User: What is the target, and where does the binder sit on it?

Model: It is a P27 family phage terminase small subunit from Bacillota, or possibly one domain of it. The binder, a nanobody, is modelled against a mostly helical patch mixing hydrophobic and charged side chains. All structures and outcomes here come from comparing computed models, and none is measured.

User: Here are the sequences, numbered sequentially with no antibody scheme.

Target: MNKTDKRRKAKEILEIAKRYGVQENFFFATTFERYVVQLDMLDKLEKVIKKEGTLVEKEYVKGRKNLVANPAIAEYNKTTTSANGTITTLMKIIDSIKESDADAAKELMEFIQGQKC

Starting nanobody: QVQLQESGGGLVQAGGSLRLSCAASGNISSIDVTGWYRQAPGKERELVASIGKLGIIVYADSVKGRFTISRDNAKNTVYLQMNSLKPEDTAVYYCAAMSLRGPPPGPSIIDFFQYWGQGTQVTVSS

Here is the predicted structure of the unmutated complex.
Amino acid sequence: MNKTDKRRKAKEILEIAKRYGVQENFFFATTFERYVVQLDMLDKLEKVIKKEGTLVEKEYVKGRKNLVANPAIAEYNKTTTSANGTITTLMKIIDSIKESDADAAKELMEFIQGQKC
Amino acid sequence: QVQLQESGGGLVQAGGSLRLSCAASGNISSIDVTGWYRQAPGKERELVASIGKLGIIVYADSVKGRFTISRDNAKNTVYLQMNSLKPEDTAVYYCAAMSLRGPPPGPSIIDFFQYWGQGTQVTVSS
């Protein structure tokens, strides 16, 4: 799934949540906004890597330059892991509302999990 | 670093209205959520309302339908319009803000907010 698809999926999660008022739950709201922040960070890191490349020059010793992994790659991998954890947390929050709003929980969970029948 | 400055508190009779303002300065681009808390004498500080950059709004049940949170991005200011005020709304009202770019804070909702104003007194008389 490319970056545009992830942003479109996030927007649709919010639209589904609004139909049921789920975004009024503080933990849902802040976890969802954290996910969007993480997607913005991934977009910026991808642009840095595209511009600078996956290997960059670093001078550990005066007058000598080495090719090393771009530090943005490590940050990209960490942010990807955090975003996956944030979605897992969001699914747990959605699951916790099943007792009070089964229709909301069902539609949100089905959408997040890839919408397979 | 973010600084938050509240204004608009005061004394009002029951049924009246007040509008609180929270002006942000400093590293305002790091703010992802701004909210209002209140603390009555002898009580714990409680969330009243919050608004995120995406326009997602949360209200405490006790204020739904009476209070409205809004944001003016050009002025870096968040407002709390308080209508139909009750004596129970008497409290110090604090503006608070959080960044979602770091690791999650501690388990308490109040721990989520890293930046706090000094508070403004709202007193609702009978």
């Amino acid at each position: 799934m490319n970056k545009t698809d992830k942003r479109r999926k996030a927007k649709e999660i919010l639209e589904i949540a609004k139909r049921y008022g789920v975004q009024e739950n503080f933990f849902f709201a802040t976890t969802f906004e954290r996910y969007v922040v993480q997607l913005d960070m991934l977009d910026k890191l991808e642009k840095v890597i595209k511009k600078e490349g996956t290997l960059v020059e670093k001078e550990y010793v005066k007058g000598r330059k080495n090719l090393v992994a771009n530090p943005a790659i490590a940050e990209y991998n960490k942010t990807t892991t955090s975003a996956n954890g944030t979605i897992t947390t969001l699914m747990k929050i959605i699951d916790s509302i099943k007792e009070s709003d089964a229709d909301a929980a069902k539609e949100l969970m089905e959408f997040i999990q890839g919408q397979k029948c | 670093q973010v600084q938050l400055q509240e204004s608009g508190g005061g004394l009002v009779q029951a049924g009246g209205s007040l509008r609180l303002s929270c002006a942000a300065s400093g590293n305002i681009s790091s703010i992802d959520v701004t909210g209002w808390y209140r603390q009555a004498p002898g009580k714990e500080r409680e969330l009243v309302a919050s608004i995120g950059k995406l326009g997602i709004i949360v209200y405490a049940d006790s204020v739904k339908g009476r209070f409205t949170i809004s944001r003016d991005n050009a002025k870096n200011t968040v407002y709390l319009q308080m209508n139909s005020l009750k004596p129970e709304d008497t409290a110090v009202y604090y503006c608070a803000a959080m960044s979602l770019r770091g690791p999650p804070p501690g388990p308490s909702i109040i721990d989520f907010f890293q930046y706090w104003g000094q508070g403004t007194q709202v007193t609702v008389s009978s």

How does a candidate with lysine in place of the binder's Val58 fare?

Model: It comes out far behind in the prediction. Val58, in CDR2, rests against the target's Glu24 and Phe26, and with lysine the model finds no reliable placement. Despite the nearby glutamate, a long charged chain probably suits this spot less than a compact hydrophobic one.

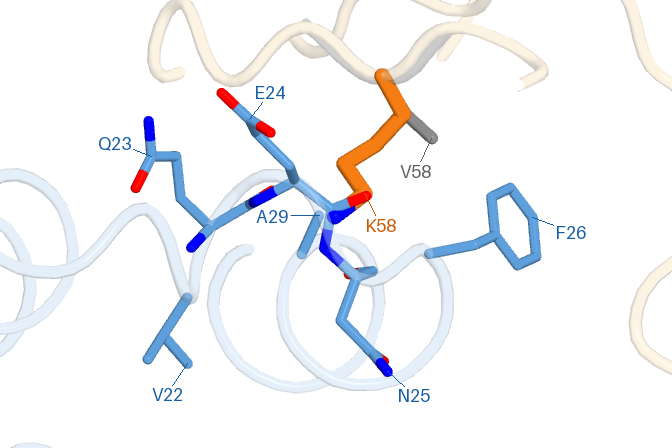
Lysine in place of Val58, laid onto the earlier pose near the target's Glu24 and Phe26, with the old side chain gray, the new orange and the target blue. Here and below, any dashes link polar atoms that lie close in one sampled model; the text follows the consensus of the predictions, so the two can differ.

User: What about isoleucine in place of Ser50, with methionine in place of Ile56?

Model: That is a large predicted loss. In CDR2, Ser50 grazes the target's Phe26, while Ile56 nestles among Leu14, Gln23, Ala29, Phe32 and Glu33. The pose becomes uncertain, and either replacement could be responsible.

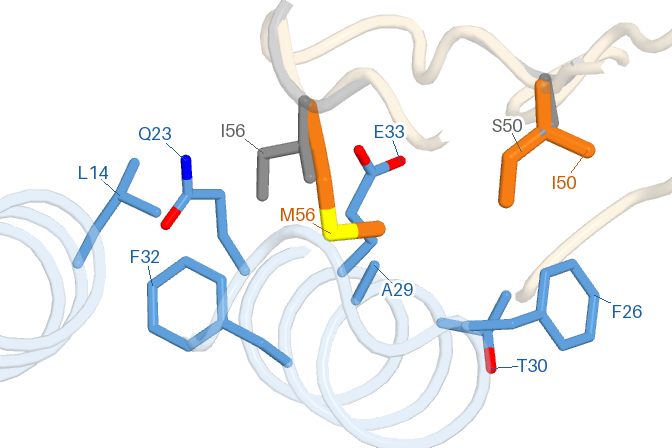
Isoleucine at 50 and methionine at 56, laid onto the earlier pose near the target's Leu14, Phe26 and Phe32.

User: And valine in place of Lys53, with leucine in place of Arg101?

Model: The pair comes out ahead in the prediction and becomes the running best. In CDR3, Arg101 only brushes the target's Val37, whereas leucine lies against Val37 and Met41, a natural hydrophobic match. Lys53 hardly reaches the target's Glu33, but now the backbones of Val53 and Leu54 hydrogen-bond to it. The binder's Pro104 loosens from the target's Arg34. The credit cannot be divided between the replacements.

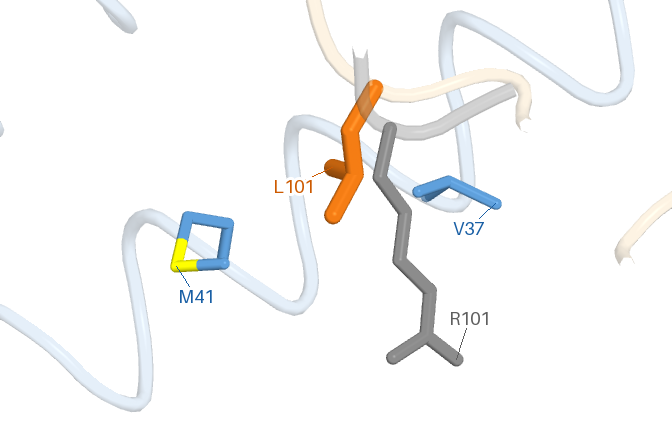
Leucine in place of Arg101, beside the target's Val37 and Met41.

User: What happens with methionine in place of Gly52 and isoleucine in place of Pro104?

Model: The prediction puts this far behind, without a dependable pose. Gly52 lightly touches the target's Glu33, as Pro104 does Arg34. Methionine may need room that glycine leaves empty, though this pair alone cannot show that.

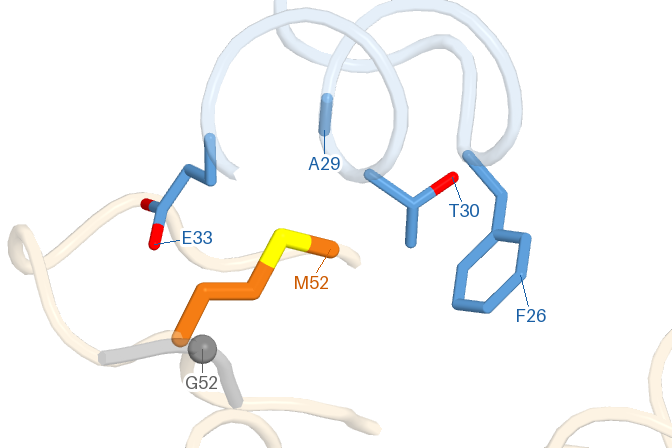
Methionine in place of Gly52, near the target's Ala29, Thr30 and Glu33.

User: How about leucine in place of Ile110?

Model: The prediction is essentially unchanged, so Ile110 stays. Neither side chain at this CDR3 position keeps a consistent contact with the target.

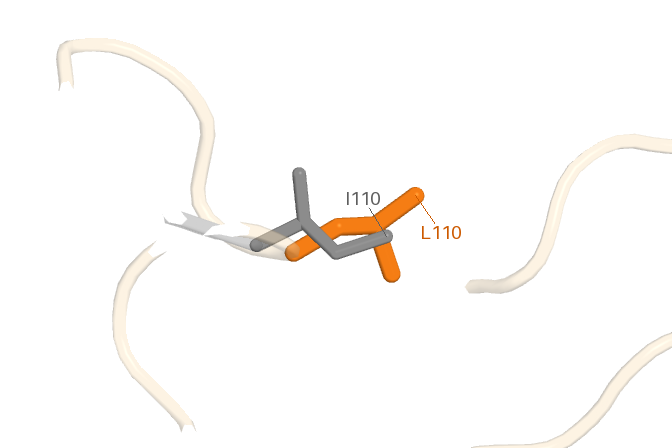
Leucine in place of Ile110, with no target residue close enough to draw.

User: And isoleucine in place of Pro104 by itself?

Model: It comes out level and is not kept. Only a faint touch on the target's Arg34 disappears. That points to methionine at 52 as the likely cause of the earlier pair's loss.

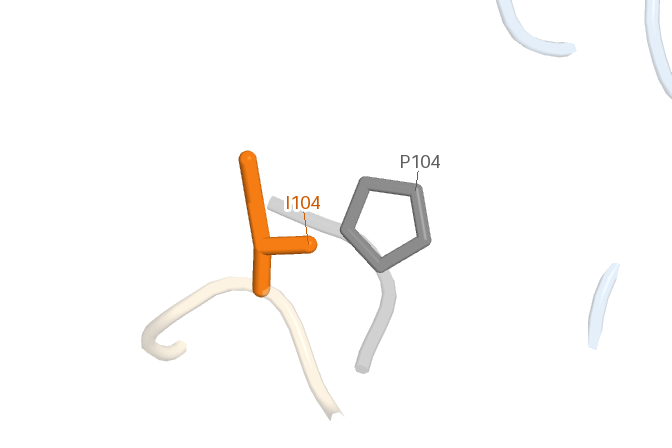
Isoleucine in place of Pro104, with the old binder laid onto the new pose and no target residue near enough to show.

User: What about phenylalanine in place of Ser50 and glutamine in place of Phe112?

Model: The predicted loss is large. Phe112, in CDR3, lies against the target's Phe26 and Phe27, and the candidate has no trustworthy pose. Glutamine may weaken that aromatic cluster, or the new ring at 50 may crowd Phe26.

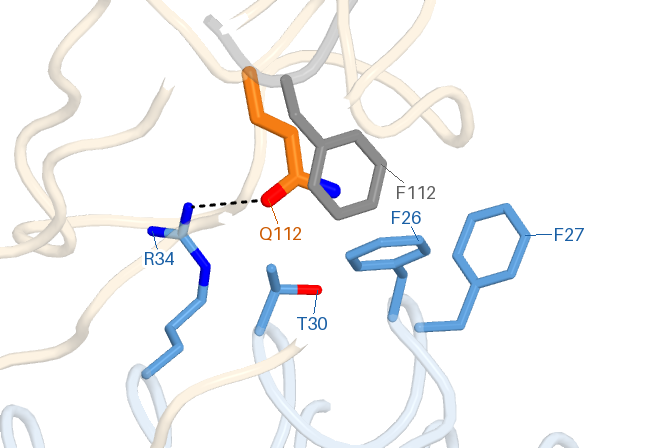
Glutamine in place of Phe112, near the target's Phe26 and Phe27.

User: Suppose there is alanine in place of Leu100 and histidine in place of Gly102?

Model: That falls far behind in the prediction. Leu100 covers the target's Glu33, Arg34 and Val37, and the backbones at 100 and 102 both hydrogen-bond to Arg34. The model cannot place the candidate securely, perhaps because it both sheds packing and alters the loop's shape.

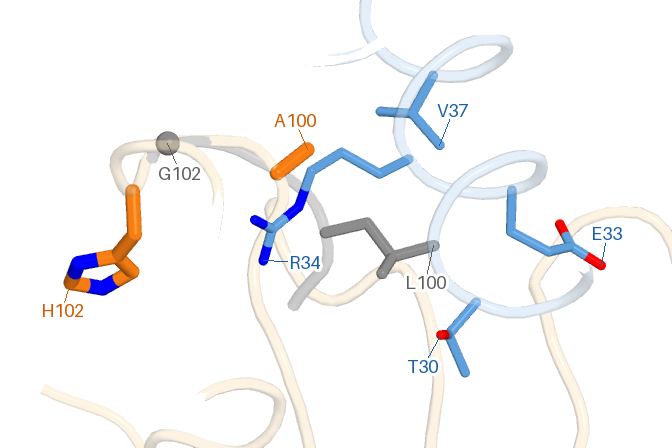
Alanine at 100 and histidine at 102, near the target's Glu33, Arg34 and Val37.

User: And threonine in place of Ser50, with arginine in place of Pro105?

Model: There is no real predicted change, and neither is kept. Threonine sits more fully against the target's Phe26 and the binder's Leu100 reaches the target's Thr30, but framework Leu47 leaves Phe26, so the shifts may cancel. Position 105 has no lasting contact either way.

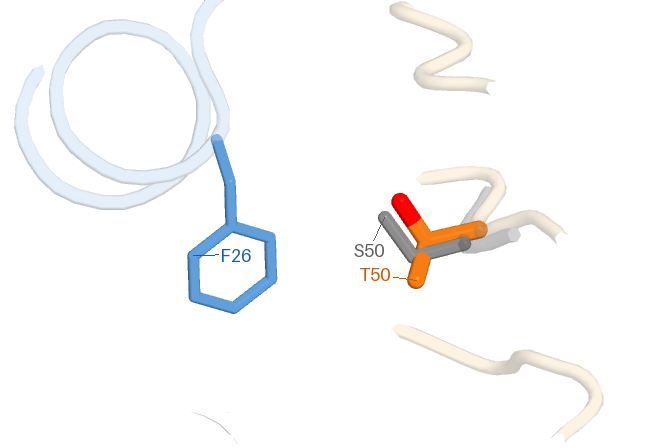
Threonine in place of Ser50, beside the target's Phe26.

User: What of serine in place of Val58 and phenylalanine in place of Leu101?

Model: A large predicted loss follows, and the pose is unresolved. Serine offers less nonpolar surface to the target's Glu24 and Phe26, while phenylalanine may fit Val37 and Met41 less well than leucine. Either could matter, though the first fits the result for lysine at 58.

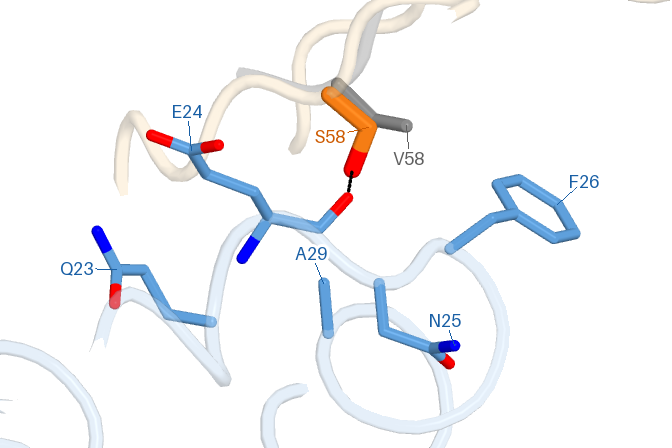
Serine in place of Val58, near the target's Glu24 and Phe26.

User: How do alanine in place of Gly52 and phenylalanine in place of Ile56 do?

Model: Together they come out far behind in the prediction, with no reliable placement. Both add bulk, alanine beside the target's Glu33 and phenylalanine where Ile56 meets Leu14, Gln23, Phe32 and Glu33. Crowding at either position is plausible.

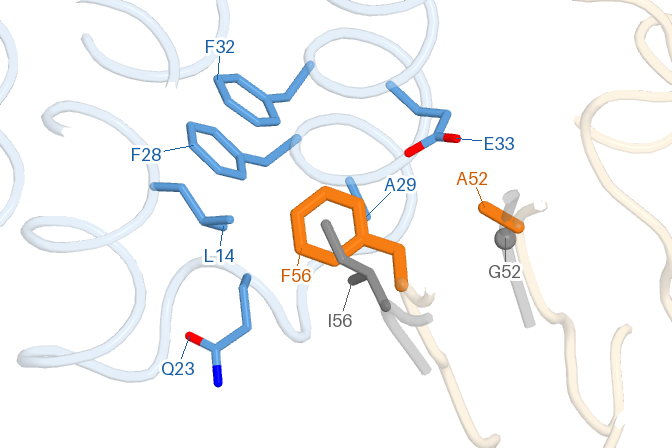
Alanine at 52 and phenylalanine at 56, near the target's Leu14, Phe32 and Glu33.

User: And asparagine in place of Leu54, with proline in place of Gly102?

Model: This is a large predicted loss, with an uncertain pose. Leu54 leans on the target's Phe32, Glu33 and Val36, a largely nonpolar surface that should suit asparagine poorly. Proline could also stiffen the backbone that bonds to the target's Arg34. The two effects cannot be separated.

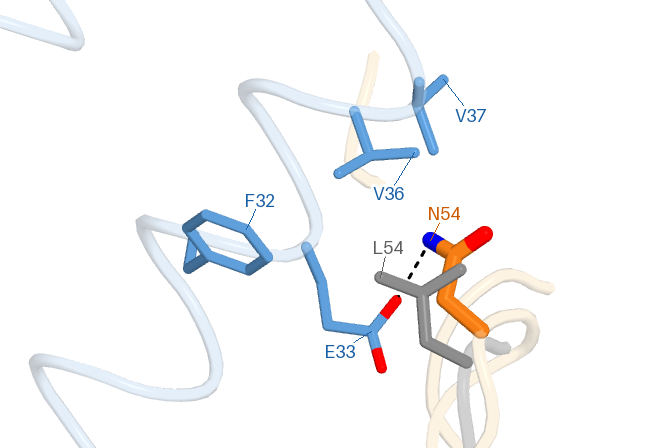
Asparagine in place of Leu54, near the target's Phe32, Glu33 and Val36.

User: What about threonine in place of Ser99?

Model: The prediction holds steady, and Ser99 remains. Neither residue at this CDR3 position engages the target consistently.

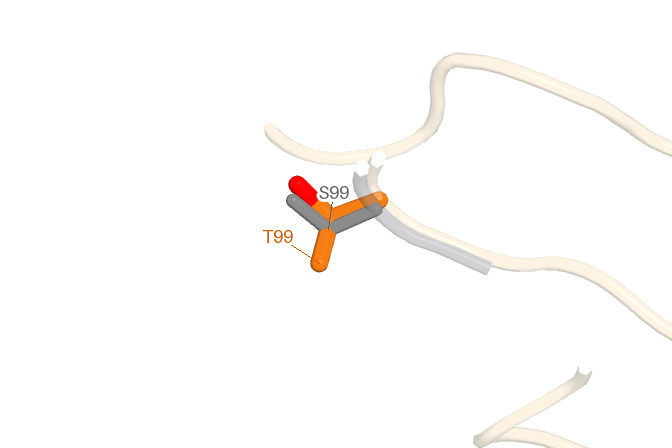
Threonine in place of Ser99, with no target residue within drawing range.

User: And alanine in place of Leu100 alone?

Model: It comes out behind in the prediction. Alanine still meets the target's Arg34 and Val37 but loses Glu33, and its backbone bond moves from Arg34 to Gln38. The binder's Leu101 also slips off Val37. New contacts from the binder's Val33, Ile56 and Ser99 apparently do not compensate. The loss is milder than with histidine at 102 included, suggesting that histidine adds its own cost.

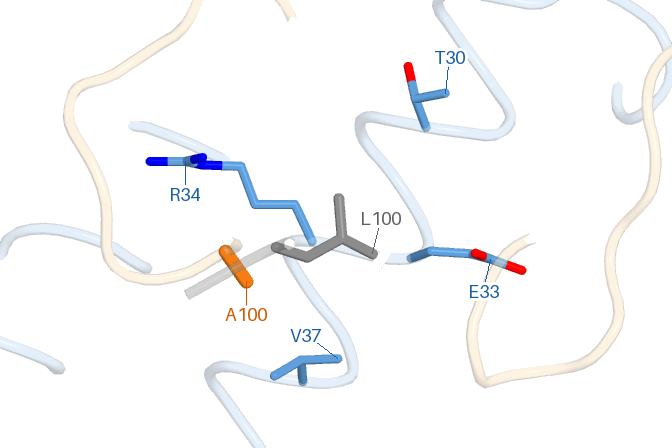
Alanine in place of Leu100, near the target's Glu33, Arg34 and Val37.

User: How about isoleucine in place of Val53 and glycine in place of Ser108?

Model: The candidate is about even in the prediction and is not adopted. Isoleucine only skims the target's Glu33 and Val37, without valine's backbone bond, and the binder's Phe112 leaves the target's Phe26. Position 108 stays out of steady contact. The contacts do not explain why this costs so little.

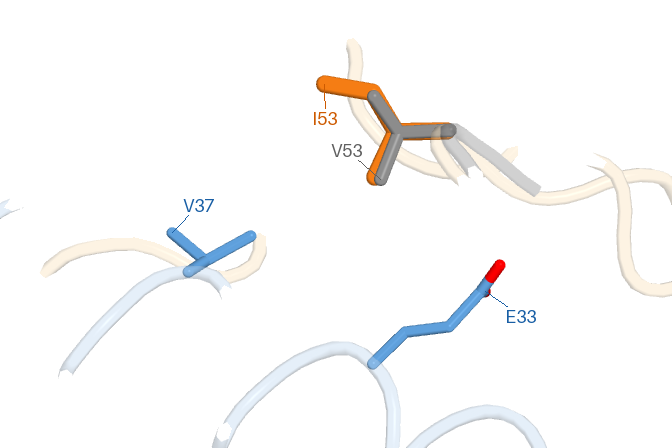
Isoleucine in place of Val53, near the target's Glu33 and Val37.

User: What about alanine in place of Leu100 with proline in place of Phe112?

Model: It draws level in the prediction, leaving the running best as it is. Alanine keeps the backbone bond to the target's Arg34, and proline meets Phe26 and Thr30 instead of Phe26 and Phe27. The binder's Asp32, Val33 and Met98 gain contacts, while Val53 and Ile109 lose some. Since alanine alone falls behind, proline seems to offset it, so 112 need not be aromatic here.

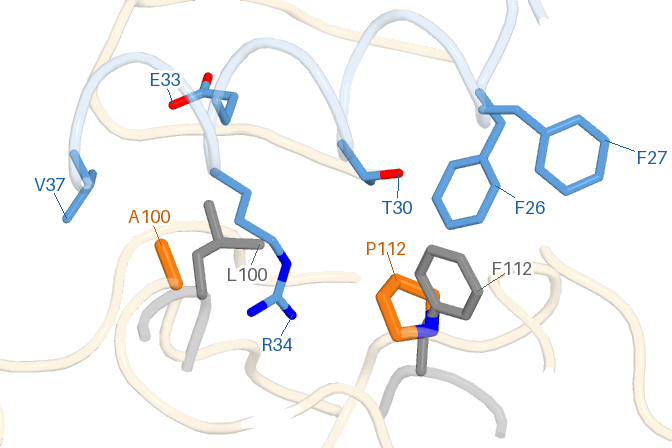
Alanine at 100 and proline at 112, near the target's Phe26, Thr30, Arg34 and Val37.

User: And leucine in place of Ile56?

Model: That brings a predicted gain and joins the running best. Leucine keeps the target's Leu14 and Glu33, trades Gln23 and Phe32 for Ala29, and makes a backbone hydrogen bond to Glu33 as the binder's Val53 loses its own. The two side chains are the same size, so the different branching probably fits this surface better.

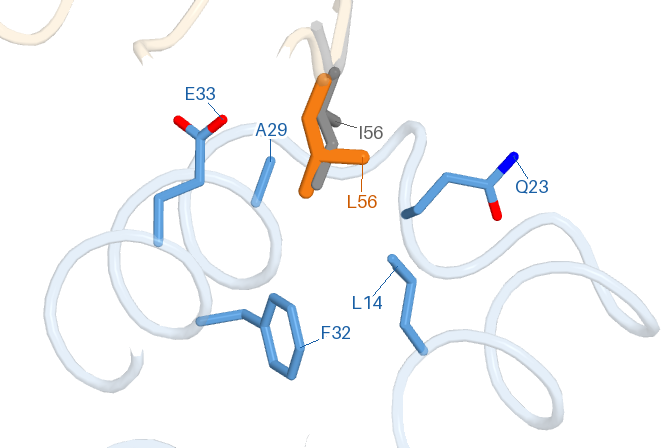
Leucine in place of Ile56, near the target's Leu14, Ala29 and Glu33.

User: What about serine in place of Gly55 and tyrosine in place of Leu100?

Model: The pair comes out ahead in the prediction, and both are carried forward. Leu100 at this stage covers the target's Glu33 and Arg34. Tyrosine extends over Thr30 and Val37 too, keeps the backbone bond to Arg34 and adds a hydrogen bond to Glu33, as its hydroxyl-bearing ring allows. Position 55 just grazes Glu33 either way. The binder's Ser50 settles against Phe26 and Val53 regains its bond, while Ile109 leaves Phe27. Tyrosine looks the likelier contributor, but no candidate isolates it.

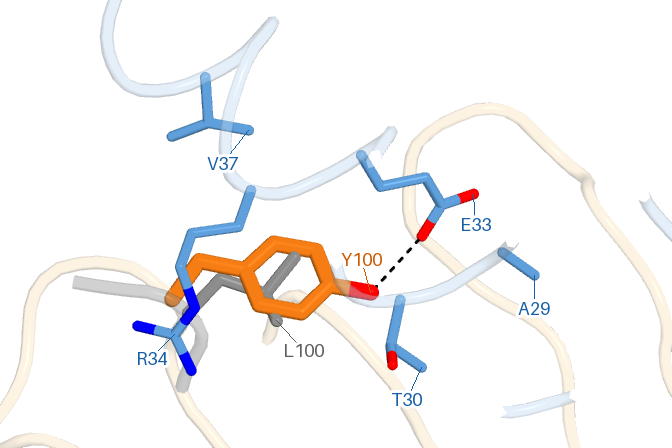
Tyrosine in place of Leu100, near the target's Thr30, Glu33, Arg34 and Val37.

User: Which design is best overall?

Model: The one carrying Val53, Ser55, Leu56, Tyr100 and Leu101. It comes out far ahead of the start in the prediction, though its modelled interface is only moderately confident.

Final nanobody: QVQLQESGGGLVQAGGSLRLSCAASGNISSIDVTGWYRQAPGKERELVASIGVLSLIVYADSVKGRFTISRDNAKNTVYLQMNSLKPEDTAVYYCAAMSYLGPPPGPSIIDFFQYWGQGTQVTVSS

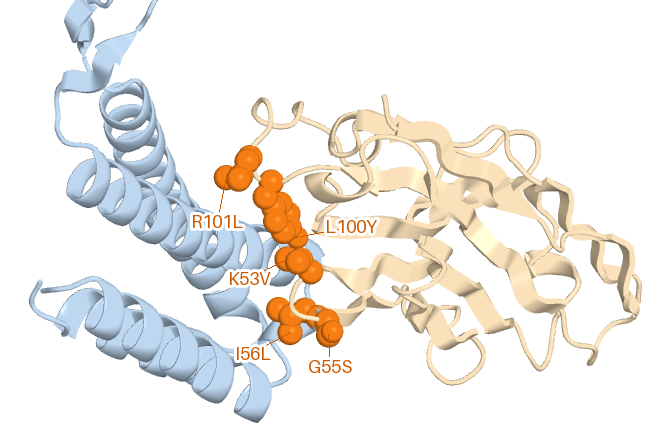
The whole final complex, with the target pale blue, the binder pale orange and side chains that differ from the start as orange spheres.

User: So what does this target want from a binder?

Model: The predictions favor mostly nonpolar cover for the target's Phe26, supplied by Leu47, Val58, Ile109, Phe112 and Phe113, with framework Lys64 forming a salt bridge to Glu24 nearby. They favor leucines at 54 and 56 against the target's Leu14, Ala29, Phe32 and Val36, with the CDR2 backbone bonding to Glu33. In CDR3, they favor a large side chain at 100, such as tyrosine spanning the target's Thr30 to Val37, and leucine at 101 against Val37.

They disfavor lysine at 58, alanine alone at 100 and, by inference, replacing Gly52 or Gly102. Bulk at 50, methionine or phenylalanine at 56, phenylalanine at 101, and polar residues at 54, 58 or 112 also warrant caution, although that evidence comes from paired replacements. The changes tried at 99, 104, 105, 108 and 110 appear to matter little.